The target is a helix-turn-helix domain-containing protein from Marinifilum.

Target sequence: MIIIFIVTKATLGRDLGDHFIASYITLIIYLASIKVVNDSLFFKKSNTAKVPEKYSKSSLNESQKDKILDQLNQMMQNEEYFTNNMASLPNLSKKIGCVSHHVSQVINERLEKSFFEWMAELRVEKAKELLSQNENQNITIEELAERVGYNSKSSFNKAFKKHTSQTPTQFKNSL

Starting nanobody, numbered sequentially along the chain: DVQLVESGGGLVQPGGSLRLSCAASESSFRFFSMAWYRQGPGEQRELVAVIFSSGKAKYADSVKGRFTISRDNAKNMVYLLMSNLRPEDTAVYYCNRYDSDPWGQGTQVTVSS

Predicted structure:
Amino acid sequence: MIIIFIVTKATLGRDLGDHFIASYITLIIYLASIKVVNDSLFFKKSNTAKVPEKYSKSSLNESQKDKILDQLNQMMQNEEYFTNNMASLPNLSKKIGCVSHHVSQVINERLEKSFFEWMAELRVEKAKELLSQNENQNITIEELAERVGYNSKSSFNKAFKKHTSQTPTQFKNSL
Amino acid sequence: DVQLVESGGGLVQPGGSLRLSCAASESSFRFFSMAWYRQGPGEQRELVAVIFSSGKAKYADSVKGRFTISRDNAKNMVYLLMSNLRPEDTAVYYCNRYDSDPWGQGTQVTVSS
């Protein structure tokens, strides 16, 4: 009771004069900020006019990006392409009939990750499922790494810890 | 990070049913194992159910035969259908990626007469 009263009084003791001065200064800073933002928006508008928005929209980028993303998702879902230890951006791009630059662009823009980060994420998710199945109680970490597409236990352990904050052994023991 | 929003909690009588929903904003949602957790008063969070990207599900022994986890990858949704609810099912329920810390505030389920 008394402690709450003391804290409340300390925080609410600000006088009215300080509020008027702070409000006036805040308004001046705000008006100055609006002027700076308006000038900044003018420069920004001029820069964006170099690459007309119409050309960007009229390219096949957005419609083609959606198509490429769908092809990528089908390849990962239906073929589990990520389990291929020879998986590469050029190889995947050839399989879906696209140039590697476009495939990389779609992954970066729509998934907000690199090809390698995406493969690692998918491989780790599959490893978590495999480790959780009764059929795989005796699987070695080396066998697990190979099954999800890693060429080495070291690379697998690093990716698994990055994505789960645990080693594969720690994850298996926590089940 | 992935934004996960749980909903569908409420007050129900013993023996009742409730469906929890989880909306995810992740564009790669279909490839993640998704899970429901719960935390009762003064208890540790416990796994309730997991649904893998394959569509296979695994359940805690305490809820087997009563709860069903499902997913709709087209809508980025995970569901938990809870049937034959008991007072011991009272908890805050969390949706998250399997073996990750819960996100958001969860949804309260209270089973009492």
């Amino acid at each position: 009771m008394i402690i709450i009263f003391i804290v409340t009084k300390a925080t609410l003791g600000r006088d009215l004069g300080d509020h008027f001065i702070a409000s006036y200064i805040t308004l001046i800073i705000y008006l100055a900020s609006i002027k700076v933002v308006n000038d900044s928006l003018f420069f920004k508008k001029s820069n964006t006019a170099k690459v007309p928005e119409k050309y960007s929209k009229s390219s096949l980028n957005e419609s083609q990006k959606d198509k490429i993303l769908d092809q990528l998702n089908q390849m990962m879902q239906n073929e589990e392409y990520f389990t291929n230890n020879m998986a590469s951006l050029p190889n995947l791009s050839k399989k879906i009939g696209c140039v590697s630059h476009h495939v990389s662009q779609v992954i970066n823009e729509r998934l907000e990750k690199s090809f390698f980060e995406w493969m690692a994420e998918l491989r780790v998710e599959k490893a978590k499922e495999l480790l959780s199945q009764n059929e795989n109680q005796n699987i070695t970490i080396e066998e697990l790494a190979e099954r999800v597409g890693y060429n080495s236990k070291s690379s697998f352990n690093k990716a698994f810890k990055k994505h789960t904050s645990q080693t594969p052994t720690q994850f298996k023991n926590s089940l | 990070d992935v934004q996960l929003v749980e909903s569908g909690g409420g007050l129900v009588q013993p023996g009742g049913s409730l469906r929890l929903s989880c909306a995810a904003s992740e564009s790669s949602f279909r490839f993640f194992s998704m899970a429901w957790y719960r935390q009762g008063p003064g208890e540790q969070r416990e796994l309730v159910a997991v649904i893998f990207s394959s569509g296979k599900a695994k359940y805690a022994d305490s809820v087997k035969g009563r709860f069903t986890i499902s997913r709709d990858n087209a809508k980025n949704m995970v569901y938990l259908l809870m049937s034959n609810l008991r007072p011991e099912d009272t908890a805050v329920y969390y949706c998250n990626r399997y073996d990750s810390d819960p996100w958001g505030q969860g949804t309260q389920v209270t089973v009492s007469s």

Every structure and outcome here comes from computation, and none from measurement.

## Step 1: Position 52

We begin in the nanobody's CDR2 with p.Phe52Val, which is expected to reduce affinity sharply. The original ring lies against the target's Glu129 and Ser132, whereas the valine variant cannot be placed reliably on the target. Valine is probably too short to cover this stretch of helix, so we keep phenylalanine.

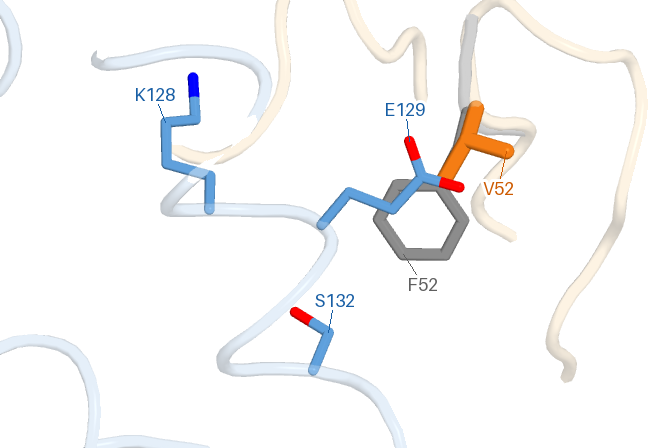
The p.Phe52Val variant is laid onto the earlier pose, with the old side chain gray, the new one orange, and target Lys128, Glu129 and Ser132 blue. Here and below, any dashes link polar atoms that lie close in one sampled model; a bond that most other predictions lack is treated as absent in the text.

## Step 2: Position 53

Next door, p.Ser53Asp is expected to reduce affinity greatly. The serine only grazes the target's Glu129, and with aspartate no dependable binding arrangement emerges. Repulsion between two neighboring carboxylates is a plausible cause. Serine stays.

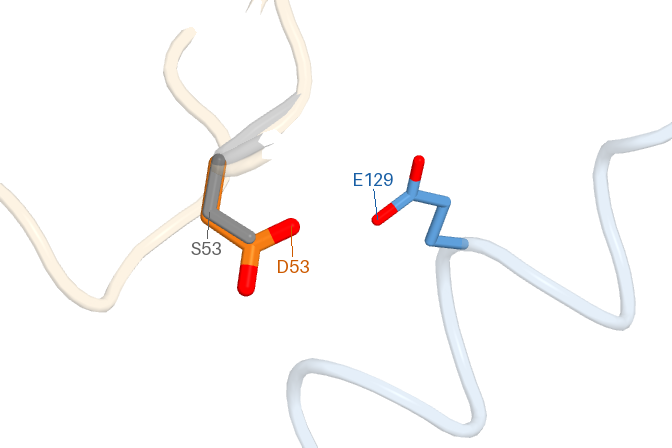
The p.Ser53Asp variant is overlaid on the earlier pose beside target Glu129.

## Step 3: Position 32

Moving to CDR1, we have p.Phe32Leu, a substitution expected to enhance affinity. Leucine rests against the target's Glu121 and Glu125, just as phenylalanine does. The difference appears nearby, where the binder's Ser28 gains a hydrogen bond to target Glu121, and its Ser33 gains one to target Glu125. The smaller side chain may let the loop settle more comfortably. This becomes the best design so far.

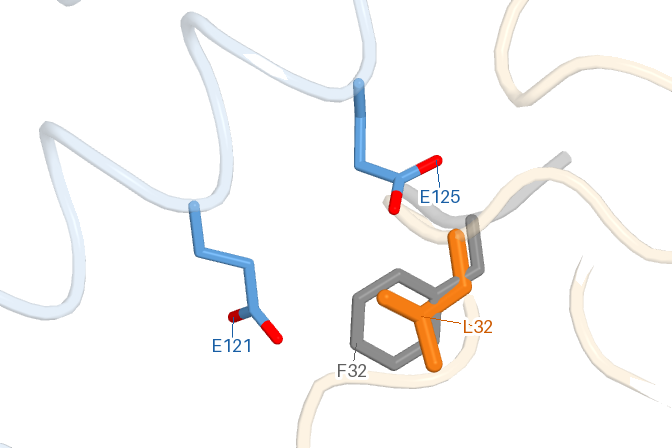
Here p.Phe32Leu appears with target Glu121 and Glu125.

## Step 4: Positions 58 and 98

Now p.Lys58Arg in CDR2 comes with p.Tyr98Leu in CDR3, and together they are expected to reduce affinity considerably. Arginine keeps lysine's hydrogen bond to the backbone of target Ser132, but not its packing there. Leucine retains the backbone hydrogen bond to target Lys128 and the contact with Phe171, while losing Leu175. CDR1 also gives up contacts with target Leu111 and Glu121. We cannot separate the two substitutions, and neither is kept.

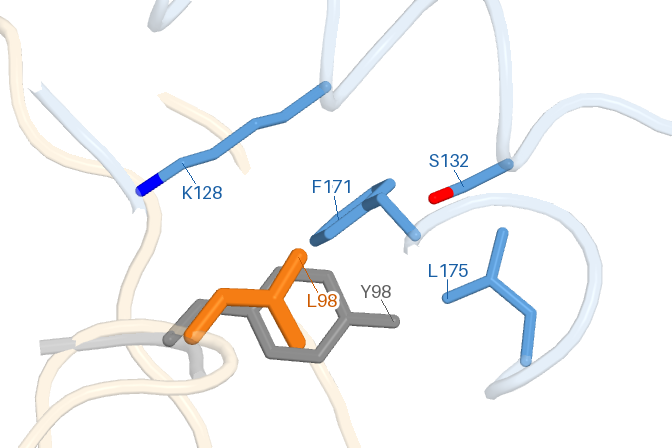
The p.Tyr98Leu substitution is drawn with target Lys128, Ser132, Phe171 and Leu175.

## Step 5: Positions 54 and 99

A large reduction in affinity is expected from p.Ser54Pro with p.Asp99Tyr. Beforehand, the binder's Ser54 hydrogen-bonds to target Glu129, while its Asp99 bonds to target Gln166 and leans on Phe171. Afterward, the complex is too uncertain to read. Proline removes a hydroxyl and constrains CDR2, and tyrosine may crowd CDR3, so either could be responsible. Both are dropped.

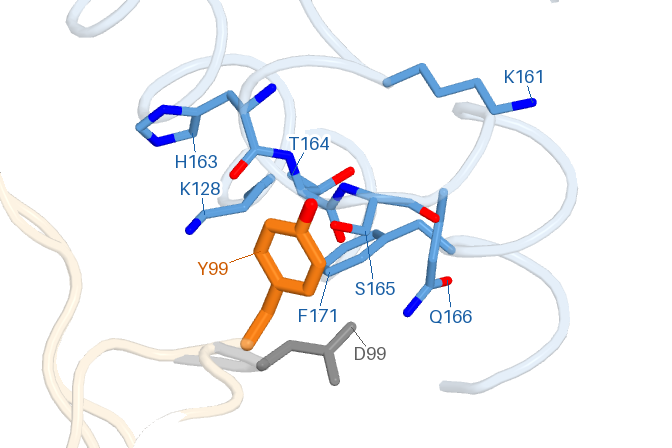
Laid onto the earlier pose, p.Asp99Tyr is shown among target residues including Thr164, Gln166 and Phe171.

## Step 6: Position 56

With p.Lys56Asn in CDR2, expected affinity is essentially unchanged. Lysine only brushes the target's Glu129 and Gln133, while asparagine makes a hydrogen bond to that glutamate. Why no benefit? Perhaps the new bond merely replaces bonds to water. We stay with lysine.

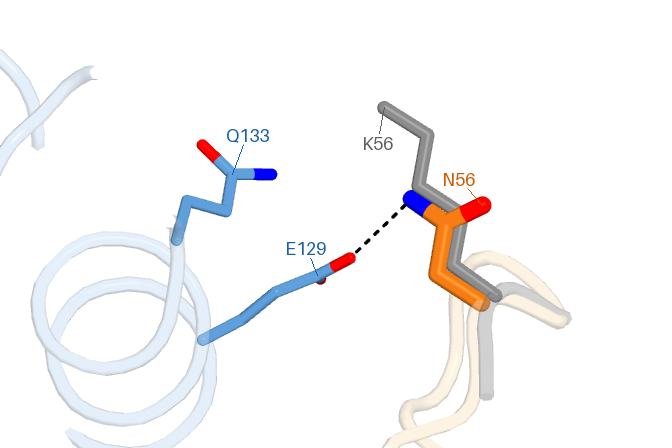
This view shows p.Lys56Asn near target Glu129 and Gln133.

## Step 7: Positions 58 and 99

Pairing p.Lys58Arg with p.Asp99Ala is expected to enhance affinity. Arginine again holds the backbone of target Ser132. Alanine gives up the hydrogen bond to target Gln166 but stays against Phe171, whose ring may prefer a methyl group to a charge. The binder's Arg97 adds a backbone hydrogen bond to target Lys128, and its Tyr98 now rests on that lysine and bonds to target Ser132. The credit belongs to the pair, and both join Leu32 in the best design so far.

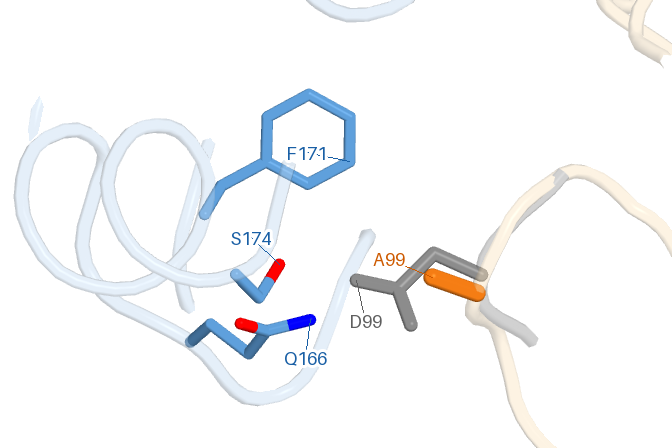
Target Gln166, Phe171 and Ser174 are drawn around p.Asp99Ala.

## Step 8: Positions 54 and 97

Together, p.Ser54Gly and p.Arg97Lys are expected to reduce affinity markedly. Glycine lacks the hydroxyl that bonds to target Glu129, although the binder's Ser53 picks up such a bond. In CDR3, arginine forms salt bridges with target Glu121 and Glu125 and hydrogen bonds with Lys128 and His163; lysine keeps only the Glu121 bridge. The binder's Ser27 also lets go of target Arg110 and Leu111. This step alone cannot tell us which loss matters, and we discard the pair.

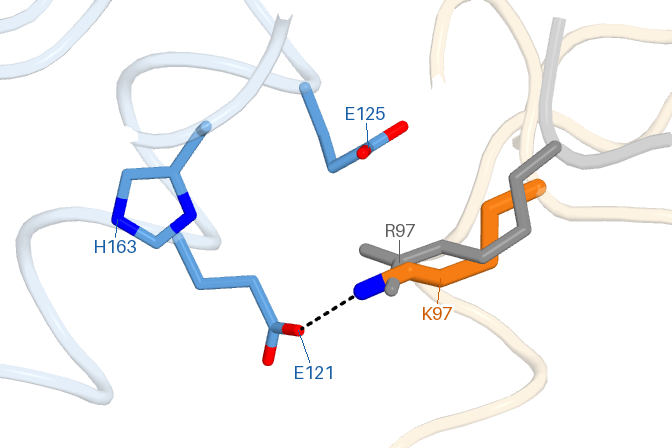
Here p.Arg97Lys is shown with target Glu121, Glu125 and His163.

## Step 9: Positions 28 and 98

For p.Ser28Pro with p.Tyr98Asp, we expect greatly reduced affinity. In CDR1, proline loses the hydrogen bond that serine now makes to target Lys113. In CDR3, the ring that covers target Lys128, Phe171 and Leu175 disappears. Aspartate forms a salt bridge with that lysine and touches target Thr164, but sits near the negative Glu125. Repulsion and lost hydrophobic contact may both contribute, as may the binder's Ser27 parting from target Arg110 and Leu111. Neither substitution goes forward.

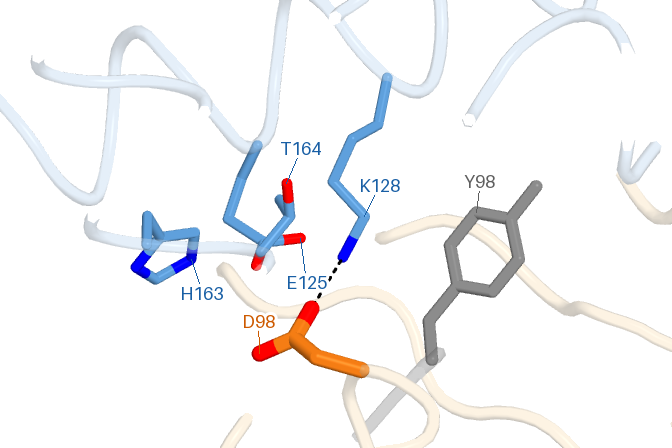
With the old binder laid onto the new pose, p.Tyr98Asp appears beside target Glu125, Lys128, His163 and Thr164.

## Step 10: Position 97

On its own, p.Arg97Lys is expected to leave affinity about the same. Arginine's salt bridges and hydrogen bonds vanish, leaving lysine in faint contact with target Glu121, so that network seems dispensable. Looking back, this points to the binder's Gly54, alone or in combination, as the likely trouble in step 8. Arginine remains.

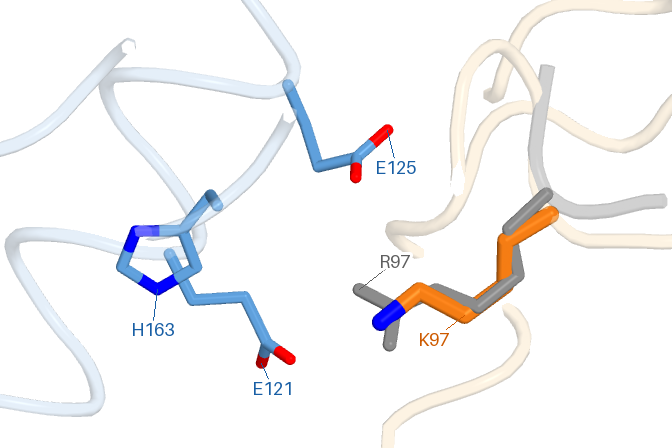
The single substitution p.Arg97Lys is drawn beside target Glu121, Glu125 and His163.

## Step 11: Positions 58 and 98

Combining p.Arg58Asn with p.Tyr98Leu is expected to reduce affinity. Asparagine loses the hydrogen bond to the backbone of target Ser132, presumably for lack of reach. Leucine stays on target Lys128 and Phe171 but loses Leu175 and tyrosine's bond to Ser132. New contacts form around target Glu129 and Gln133, while CDR1 sheds hydrogen bonds to target Arg110, Leu111 and Glu125. Either substitution could be at fault, and the step 7 design stands.

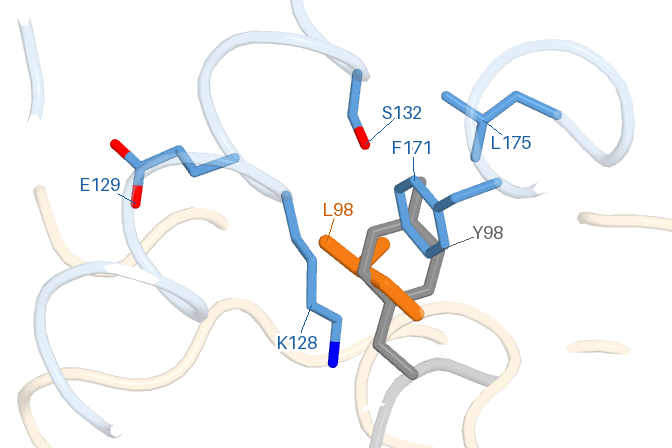
Target Lys128, Glu129, Ser132, Phe171 and Leu175 accompany p.Tyr98Leu.

## Step 12: Position 98

What about p.Tyr98Phe, which removes only a hydroxyl? Expected affinity hardly moves. The ring still covers target Lys128, Phe171 and Leu175; the bond to target Ser132 goes, and a backbone hydrogen bond to Lys128 appears. The hydroxyl therefore looks optional, though we carry on with tyrosine.

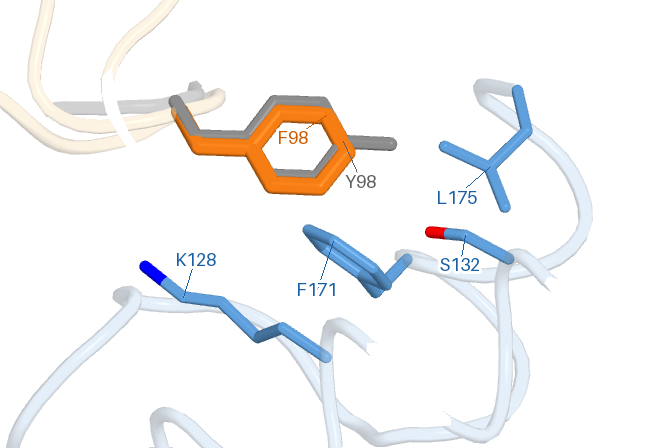
This close-up shows p.Tyr98Phe with target Lys128, Ser132, Phe171 and Leu175.

## Step 13: Positions 98 and 100

Within CDR3, p.Tyr98Leu and p.Ser100Gly are jointly expected to enhance affinity. Leucine contacts target Phe171 and makes a backbone hydrogen bond to Lys128, giving up tyrosine's other contacts. Glycine loses serine's light touch on target Lys128, His163 and Thr164, and the binder's Arg97 loses its salt bridges. These contacts do not explain the gain. Glycine's flexibility might help the loop accommodate leucine, which fares poorly with other partners in steps 4 and 11, but neither substitution is tested alone. Both enter the best design so far.

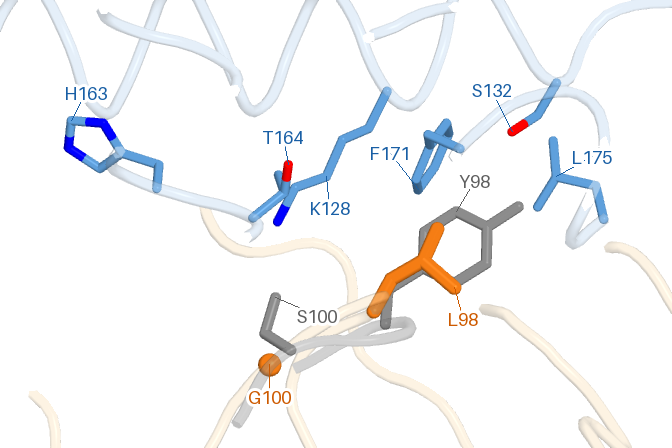
Both p.Tyr98Leu and p.Ser100Gly are shown with target Lys128, Ser132, His163, Thr164, Phe171 and Leu175.

## Step 14: Positions 57 and 101

From p.Ala57Thr in CDR2 and p.Asp101Gly in CDR3, we expect no appreciable change in affinity. Neither alanine nor threonine makes lasting contact with the target, and glycine removes only aspartate's glancing contact with target Ser165. Both positions appear peripheral, and we leave them as they are.

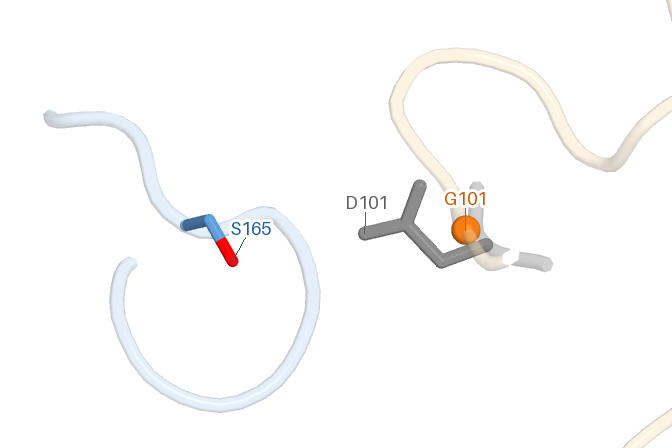
Here p.Asp101Gly appears near target Ser165.

## Step 15: Positions 27 and 31

Back in CDR1, p.Ser27Ile with p.Phe31Ile is expected to reduce affinity severely. The binder's Ile27 lies against target Leu69 and Leu111 but lacks serine's hydrogen bond to the backbone of Arg110. Its Ile31 keeps phenylalanine's contacts with target Met76, Gln77 and Leu122, but loses Asn73. The nanobody shifts, and its Ser33 and Ser54 lose their bonds to target Glu125 and Glu129, respectively, although other bonds to Glu129 form. The hydroxyl, the ring or both may help position the binder, so we keep both.

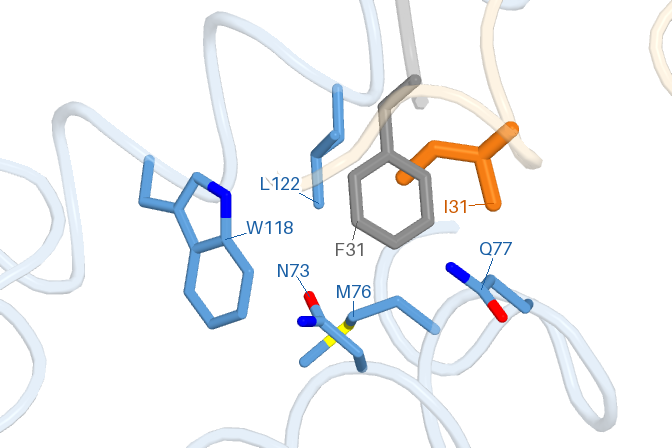
The p.Phe31Ile substitution is shown among target Asn73, Met76, Gln77, Trp118 and Leu122.

## What this target wants

The best design overall comes from step 13 and carries p.Phe32Leu, p.Lys58Arg, p.Tyr98Leu, p.Asp99Ala and p.Ser100Gly. Together, these are expected to enhance affinity greatly over the starting nanobody.

Final sequence: DVQLVESGGGLVQPGGSLRLSCAASESSFRFLSMAWYRQGPGEQRELVAVIFSSGKARYADSVKGRFTISRDNAKNMVYLLMSNLRPEDTAVYYCNRLAGDPWGQGTQVTVSS

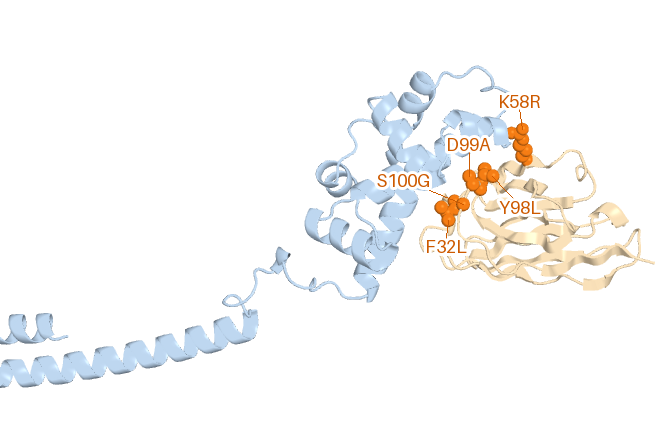
The whole final complex shows the target in pale blue, the binder in pale orange, and side chains that differ from the start as orange spheres.

In CDR1, the predictions favor Ser27 bonding to the backbone of target Arg110, and an aromatic Phe31 against target Asn73, Met76, Gln77 and Leu122. They prefer leucine to phenylalanine at binder position 32, with Ser33 bonding to target Glu125. In CDR2, they favor a large Phe52 over target Glu129 and Ser132, a hydroxyl at position 54 for that glutamate, and a long hydrogen-bond donor at 58 for that serine's backbone. In CDR3, they favor nonpolar Leu98 and Ala99 against target Phe171, accompanied by glycine at binder position 100, while salt bridges from position 97 appear optional.

The predictions argue against shrinking binder position 52 to valine or placing an acid at 53. Less certainly, because these substitutions come in pairs, they also disfavor an acid at 98, a bulky ring at 99, proline or glycine at 54, and isoleucines at 27 and 31.